Student: What are we starting from, and how does it sit? The target is nicotinamide-nucleotide adenylyltransferase from Methanococcus maripaludis: MRAFLIGRWQPFHKGHLEIIKKISKEVDEIIIGIGSCQKSHTLTDPFTAGERMMMITKTLENYDINYYAIPINDIDYNAVWVSCVESLTPPFTTIYTGNSLVRELFSEKNYNVKKPELYNRTDYSGTKIRKKMLDGSNWEHLVPEEVVKVIEEIDGINRIRRLSEKDYDEE

The starting binder is a nanobody: QLQLVESGGGLVQAGGSMRLSCAASRNIGNDLVGWHRQAPGKQRELVAKILLERTSYADSVKGRFTISRDNTKNTVYLQMNSLKVEDTAVYYCAAQIQPTEGWYWGQGTQVTVSS

Predicted complex (target, then binder):
Amino acid sequence: MRAFLIGRWQPFHKGHLEIIKKISKEVDEIIIGIGSCQKSHTLTDPFTAGERMMMITKTLENYDINYYAIPINDIDYNAVWVSCVESLTPPFTTIYTGNSLVRELFSEKNYNVKKPELYNRTDYSGTKIRKKMLDGSNWEHLVPEEVVKVIEEIDGINRIRRLSEKDYDEE
Amino acid sequence: QLQLVESGGGLVQAGGSMRLSCAASRNIGNDLVGWHRQAPGKQRELVAKILLERTSYADSVKGRFTISRDNTKNTVYLQMNSLKVEDTAVYYCAAQIQPTEGWYWGQGTQVTVSS
């Protein structure tokens, strides 16, 4: 049994890890879609798909979990988005998602659509974590250790702070 | 980014009709668009939604409310007939345009149904 899970992972956090660990007990393999893979270097999407993949893969090295990490791009044509996902992924019949649009698109294609158990934890939110990174609040306890190391390696905190600064016509 | 502006709300007598409009800053014909409402002291609830050609409605409004779309105007409508006092709420237009994004919300429009 193989399941599909998609998120932005901006960044990958402990709530995401707990969801993946629970799903891994219900299925043989997990397809981890890295959604909006074409987006990076904005306040809402600061990290590249490759950086997000590195966060995920380095964290999951510590677990006995079989998975594929696959970038999934946005397309401006939702009627065919599921077909695009299918073209990039191994076969699956089950998807875990709390996102309303994703649930609707897969349900009309007769997929088995499930909600992740921990998706509504308020502490684990990409938006809250990115805000803490920007304002200097403590954020490291909200993500796996390997994610902290990746963000340090890419100088991610300074990237976010520079992205929040006003643009000037001169430097 | 997508902006949504609701209009058409106001005061209406019970049994009357009203049409809400949700104007989008760009084409939303490919998006999941919904009308939600929030009555005082209650949780926000989905009333109607449209994706492509598919529509669905909350049980409390079936047969009375109709969601429709005019892609030439980038506008989604909620036609509300046979209004009841219980329909009094702030009505919000919302859309999801990308599978990995959250909802984009309008600012809401008040609908008040008097007896």

Tutor: The structures and binding outcomes here are all computed, with no measurements behind them. Numbering runs sequentially along each chain, not by an antibody scheme.

In the binder's CDR1, N30 hydrogen-bonds to target N78, and L32 rests against target S100 and L101. In CDR2, L51 lies on the target helix carrying L101, E104 and L105, while L52 touches target A79. Binder K49 and R54 form salt bridges to target E104, and R54 also pairs with target E108. In CDR3, P99 meets target W81, T100 reaches target I6, R8 and G35, and E101 pairs with target K39.

Student: Does N30P/E101R improve binding, or is it a liability?

Tutor: It's a predicted liability, so the starting design remains our baseline. Proline lacks the backbone NH and side-chain amide that N30 offers target N78, and arginine puts a positive charge where glutamate pairs with target K39. Either could hurt, but this candidate can't be placed reliably, so that is inference.

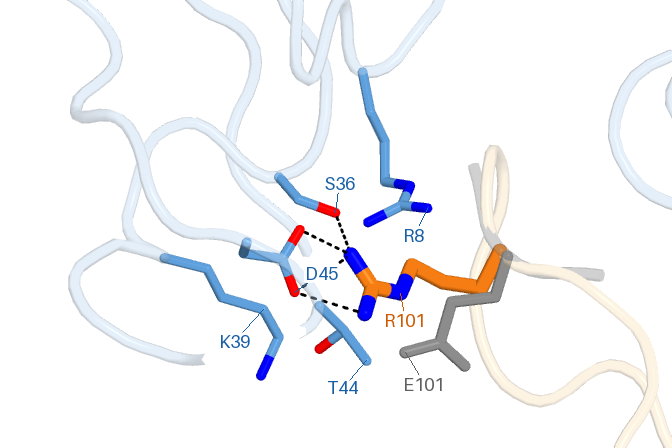
E101R is shown near target R8, K39 and D45, with the old side chain gray, the new one orange and target residues blue. Throughout, dashed lines are the polar contacts of just the one model drawn; a bond that most other predictions lack is treated as absent in the text.

Student: Is it true that D31T/L32V would leave binding unaffected?

Tutor: No, predicted binding drops sharply. In CDR1, D31 only grazes target N78, whereas L32 sits against target S100 and L101. The shorter valine may fall short of them, but with two swaps and no trustworthy bound arrangement, the cause stays open.

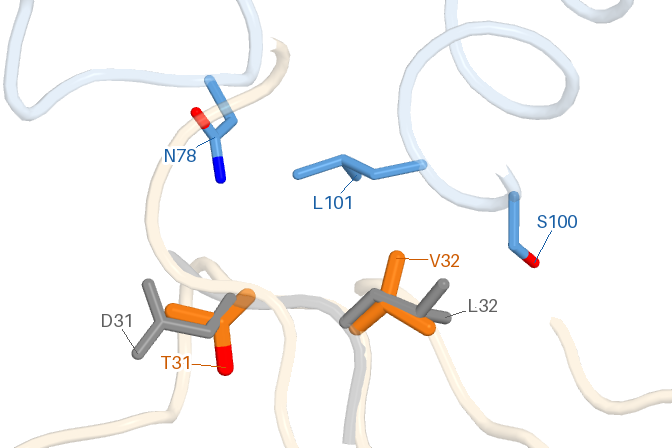
D31T and L32V appear with target N78, S100 and L101.

Student: What's L52F/T100L likely to do to binding?

Tutor: Likely enhance it, by the prediction, and this becomes the baseline. F52 keeps target A79 and adds N78. L100 gives up threonine's hydrogen bond to target S36, retains I6, R8 and G35, and adds G7 and V102. More nonpolar contact plausibly outweighs the lost polar links, which also include binder R54's salt bridge to target E108 and binder P99's backbone bond to target N99. This candidate alone can't divide the credit.

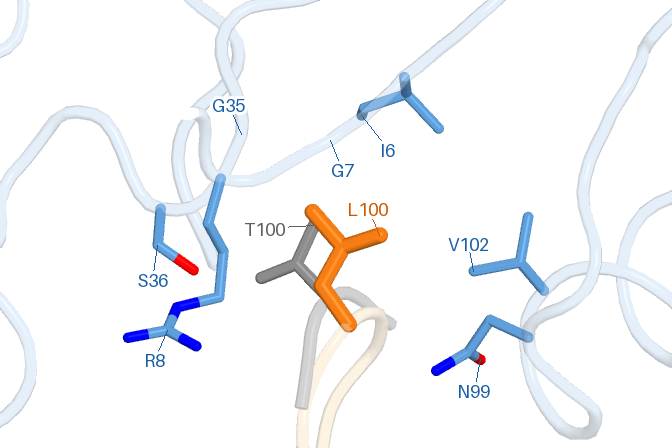
T100L is shown among target I6, G7, R8, G35, S36 and V102.

Student: N30Y/F52W: good idea or bad idea for binding?

Tutor: Bad idea; modelled binding falls steeply. Y30 loses the backbone bond to target N78 and finds no stable partner. W52 keeps target A79 but also lets go of N78. Binder R54 regains its bridge to target E108, while binder Q98 leaves target D74. Loosening the hold on N78 from two sides may be the main cost.

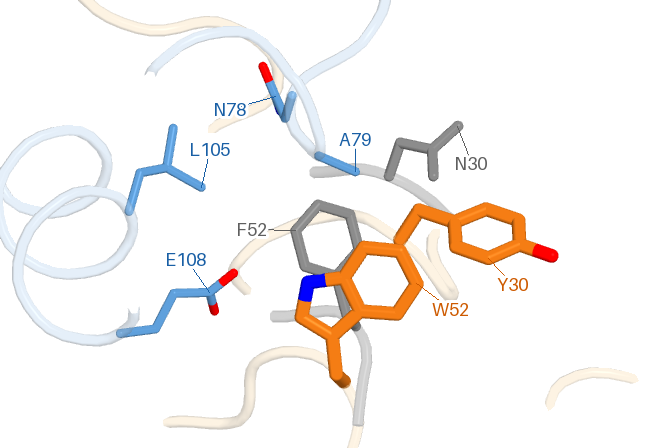
N30Y and F52W appear with target N78, A79, L105 and E108.

Student: Would the L51F/Q98L candidate bind less well than the baseline?

Tutor: Yes, it's predicted to bind less well. F51 touches the same helix residues as leucine. In CDR3, L98 rests on target D76 but loses glutamine's hydrogen bond to it and the contact with D74. Binder F52 also comes off target N78 and A79, and binder P99 off target L101. The new ring may displace its neighbour, or leucine may suit the acidic loop poorly.

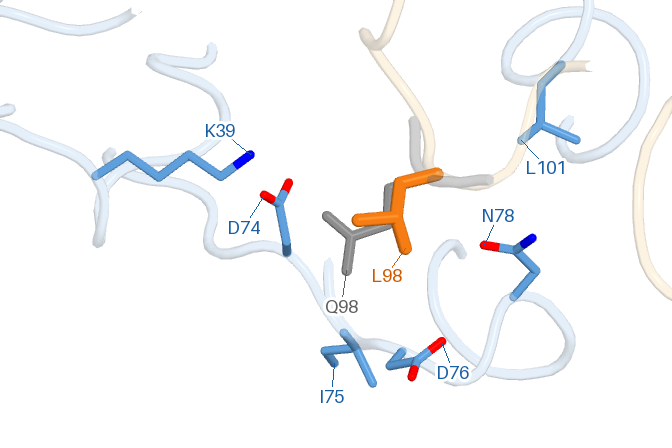
Q98L is shown beside target D74, I75, D76 and N78.

Student: Could L100W boost the binder's affinity?

Tutor: No, it's expected to reduce it. Tryptophan keeps all of leucine's partners and adds target N99, but binder E101 loses its backbone bond to N99, and binder P99 loses target L101. The bulky ring seems to fit at the expense of the CDR3 residues on either side.

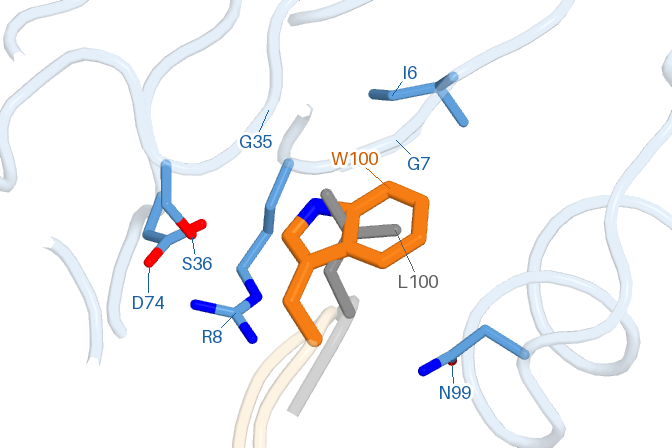
L100W is shown among target I6, G7, R8, G35 and N99.

Student: Does K49H/L100W improve binding, or is it a liability?

Tutor: It's a liability in the prediction. H49 replaces the salt bridge to target E104 with a hydrogen bond. W100 now adds target W81, and binder E101 again loses its bond to target N99. Since L100W is unfavorable alone, histidine's own effect is unclear.

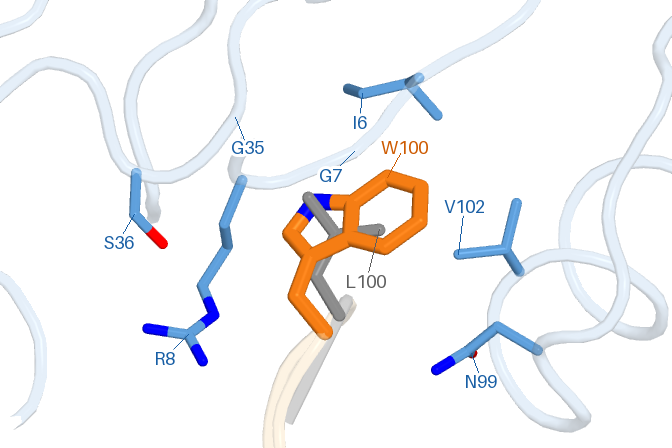
L100W appears with target I6, R8, G35, N99 and V102.

Student: Is it true that R54K/P99N would leave binding unaffected?

Tutor: No, computed binding drops a long way. In the baseline, R54 leans on target E108, and P99 on target W81 and L101. Lysine keeps the charge, whereas asparagine replaces a rigid, nonpolar ring that may shape CDR3. That makes P99N a natural suspect, but it isn't isolated, and the candidate's placement is too uncertain to read contacts from.

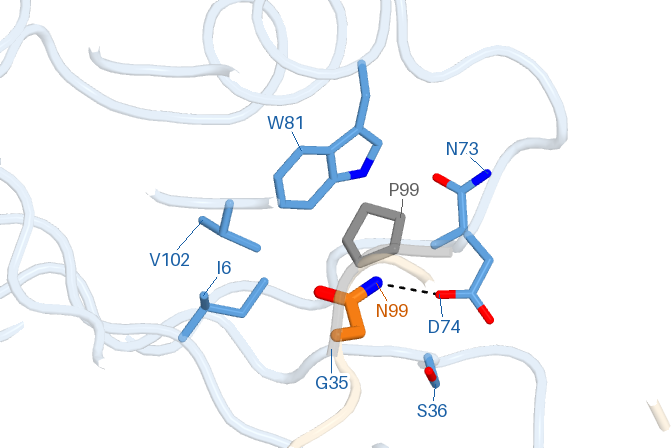
P99N is shown near target D74, W81 and V102.

Student: What's I97T likely to do to binding?

Tutor: It's predicted to enhance it, so I97T joins L52F/T100L in the baseline. Both residues bond to target N78 through the backbone, so the contacts don't explain the gain. A smaller, polar side chain may simply suit this spot in CDR3.

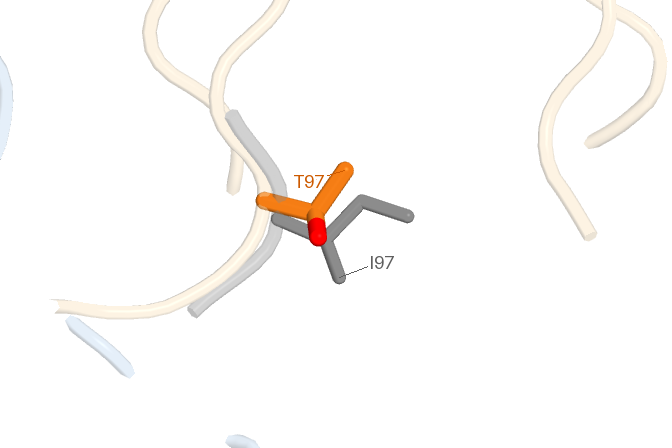
I97T is shown with no target residue close enough to draw.

Student: L32I/Q98Y: good idea or bad idea?

Tutor: Bad idea; predicted binding is much weaker. I32 keeps target L101 but trades S100 for E104. Q98 only brushes the target in this baseline, whereas Y98 lies along target D74, I75 and D76 and hydrogen-bonds to D76. Added contacts evidently needn't help. Both candidates with a beta-branched residue at binder position 32 fare very poorly, hinting that leucine's shape matters, though each carries another swap.

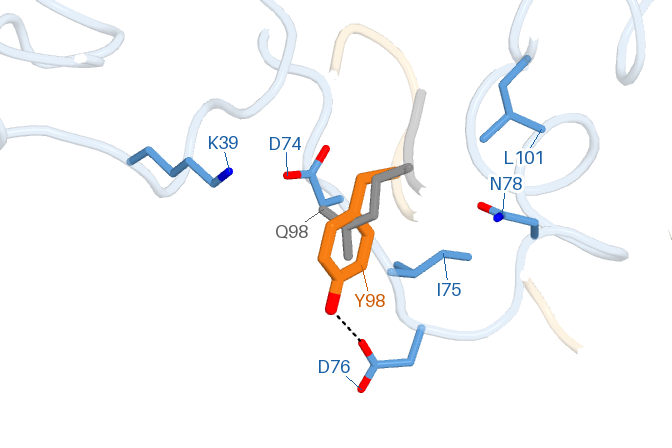
Q98Y is shown beside target D74, I75 and D76.

Student: Would L51R/T97S bind less well than the baseline?

Tutor: Yes, far less well, as modelled. S97 keeps the backbone bond to target N78. R51 stays on target E104 and gains a salt bridge to E108, but abandons L101 and L105. Binder N30 also loses its hold on target Y77 and N78. Those losses probably outweigh the new charge pair.

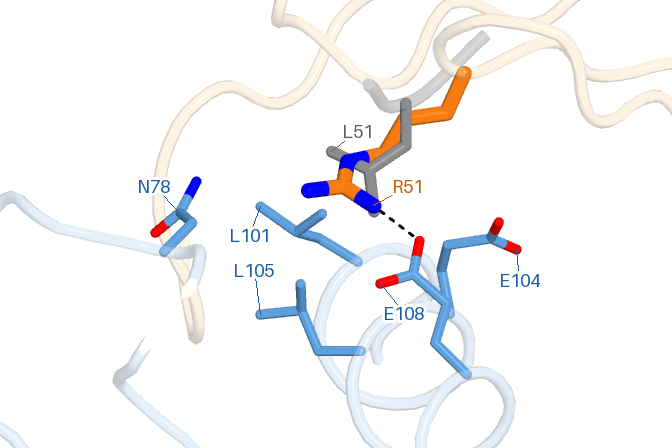
L51R appears with target N78, L101, E104, L105 and E108.

Student: Could L51W boost affinity?

Tutor: No, it greatly reduces predicted binding. Tryptophan keeps leucine's helix partners and adds a hydrogen bond to target E108, yet binder N30 again parts from target Y77 and N78. Extra bulk here may shift the binder enough to pull CDR1 away.

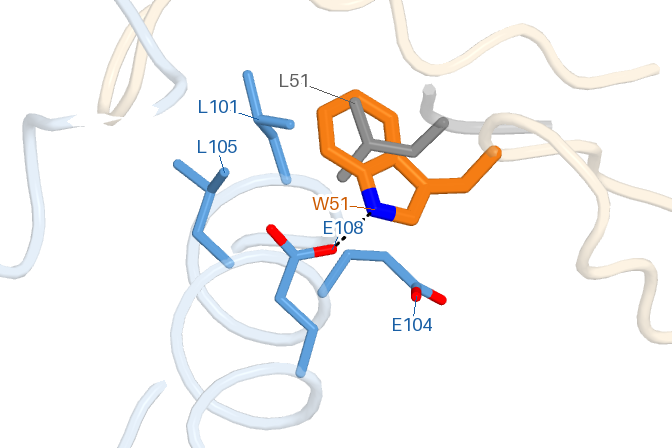
L51W is shown against target L101, E104, L105 and E108.

Student: Does G29A/V33I improve binding, or is it a liability?

Tutor: Neither; it's predicted to be about neutral, and the baseline stays. Neither CDR1 position makes lasting contact with the target before or after, which may be why these modest swaps are tolerated.

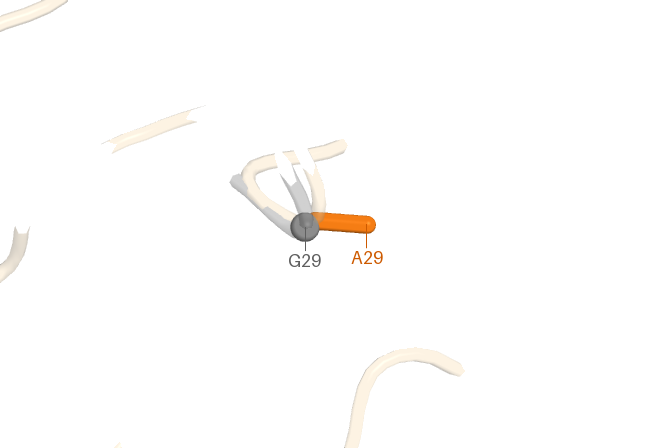
G29A is shown with no target residue near enough to draw.

Student: Is it true that P99A/L100V would leave binding unaffected?

Tutor: No, binding is expected to drop. A99 keeps target W81 and gains a backbone bond to target N99, but loses L101. V100 touches target I6, G7, R8 and G35, as leucine does. A floppier loop or a looser fit could be responsible; the two swaps can't be separated.

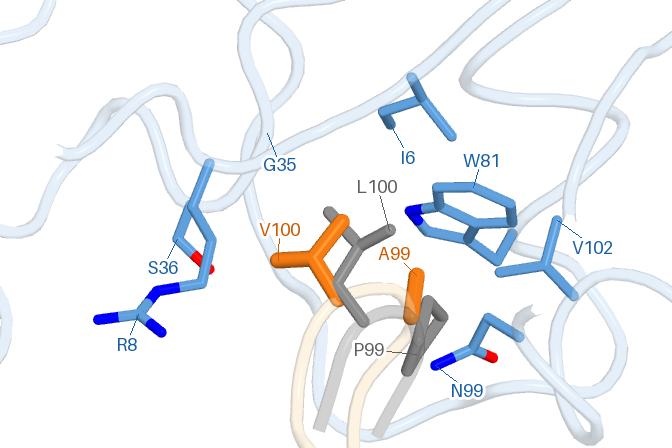
P99A and L100V appear with target I6, R8, G35, W81 and N99.

Student: What's F52L likely to do?

Tutor: Likely diminish binding, according to the prediction. Restoring leucine keeps target A79 but gives up N78 and L105, both of which F52 reaches in this baseline. This single swap supports phenylalanine in its own right, probably because its ring spans the target's loop and helix.

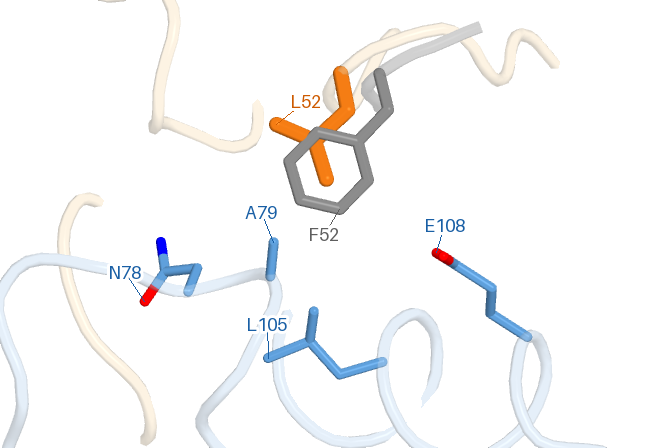
F52L is shown beside target N78, A79 and L105.

Student: L51R by itself: good idea or bad idea?

Tutor: Bad idea; computed binding falls heavily. Arginine exchanges leucine's contacts with target L101, E104 and L105 for a salt bridge to E108, and binder N30 once more loses target Y77 and N78. So L51R causes a large predicted drop even without T97S.

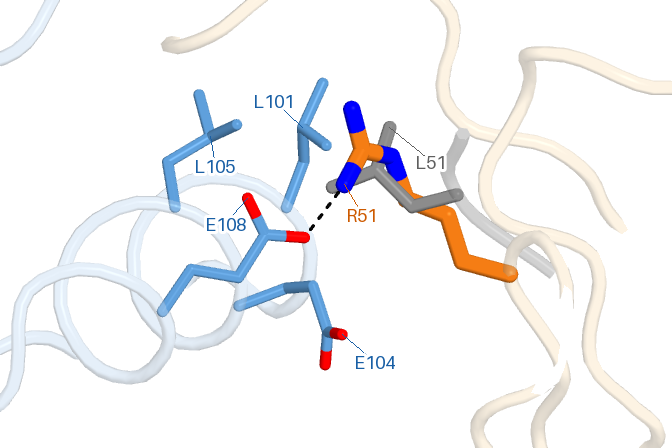
L51R is shown against target L101, E104, L105 and E108.

Student: Would Q98K bind less well than the baseline?

Tutor: No, it's predicted to bind about as well, and it isn't carried forward. Like glutamine, lysine only skims target D76, N78 and L101. It forms no salt bridge despite the nearby aspartates, which may explain the lack of effect.

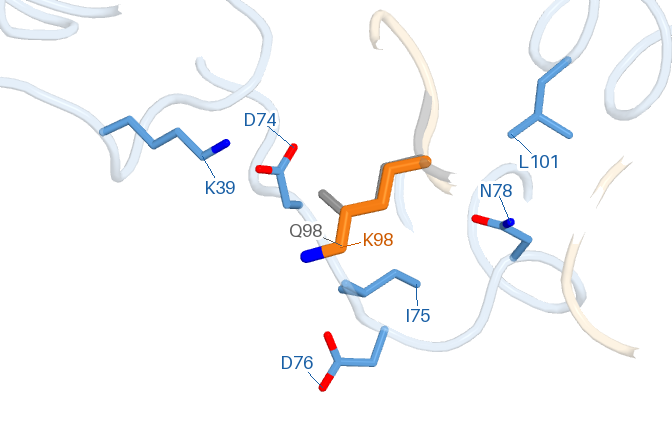
Q98K appears with target D74, D76, N78 and L101.

Student: Which design comes out best overall?

Tutor: The one carrying L52F/I97T/T100L: QLQLVESGGGLVQAGGSMRLSCAASRNIGNDLVGWHRQAPGKQRELVAKILFERTSYADSVKGRFTISRDNTKNTVYLQMNSLKVEDTAVYYCAAQTQPLEGWYWGQGTQVTVSS

It's predicted to bind far better than the start, with moderate confidence in the modelled interface.

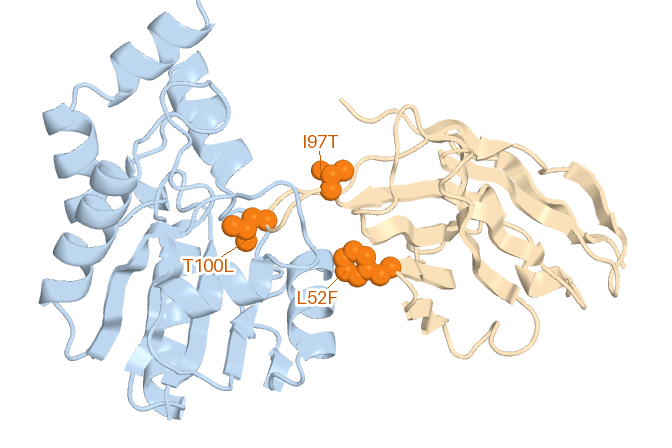
The whole final complex shows the target in pale blue, the binder in pale orange, and the L52F, I97T and T100L side chains as orange spheres.

Student: So what does this target want from a binder?

Tutor: The predictions favor nonpolar side chains of fitting size: binder L51 on the target's L101 and L105, F52 spanning target N78, A79 and L105, and L100 against target I6, G7, R8 and G35, though T100L is never tested alone. They also favor threonine over isoleucine at binder position 97, whose backbone bonds to target N78.

Around these, the best design keeps binder N30 bonded to target N78, L32 and Q96 on target L101, P99 on target W81, K49 paired with target E104, and E101's backbone bonded to target N99. Their individual importance is less certain, since none is swapped alone.

The predictions argue against arginine or extra bulk at binder position 51, tryptophan at 100, and a return to leucine at 52. A new salt bridge or hydrogen bond looks like a poor trade when the binder's hold on target N78 slips with it.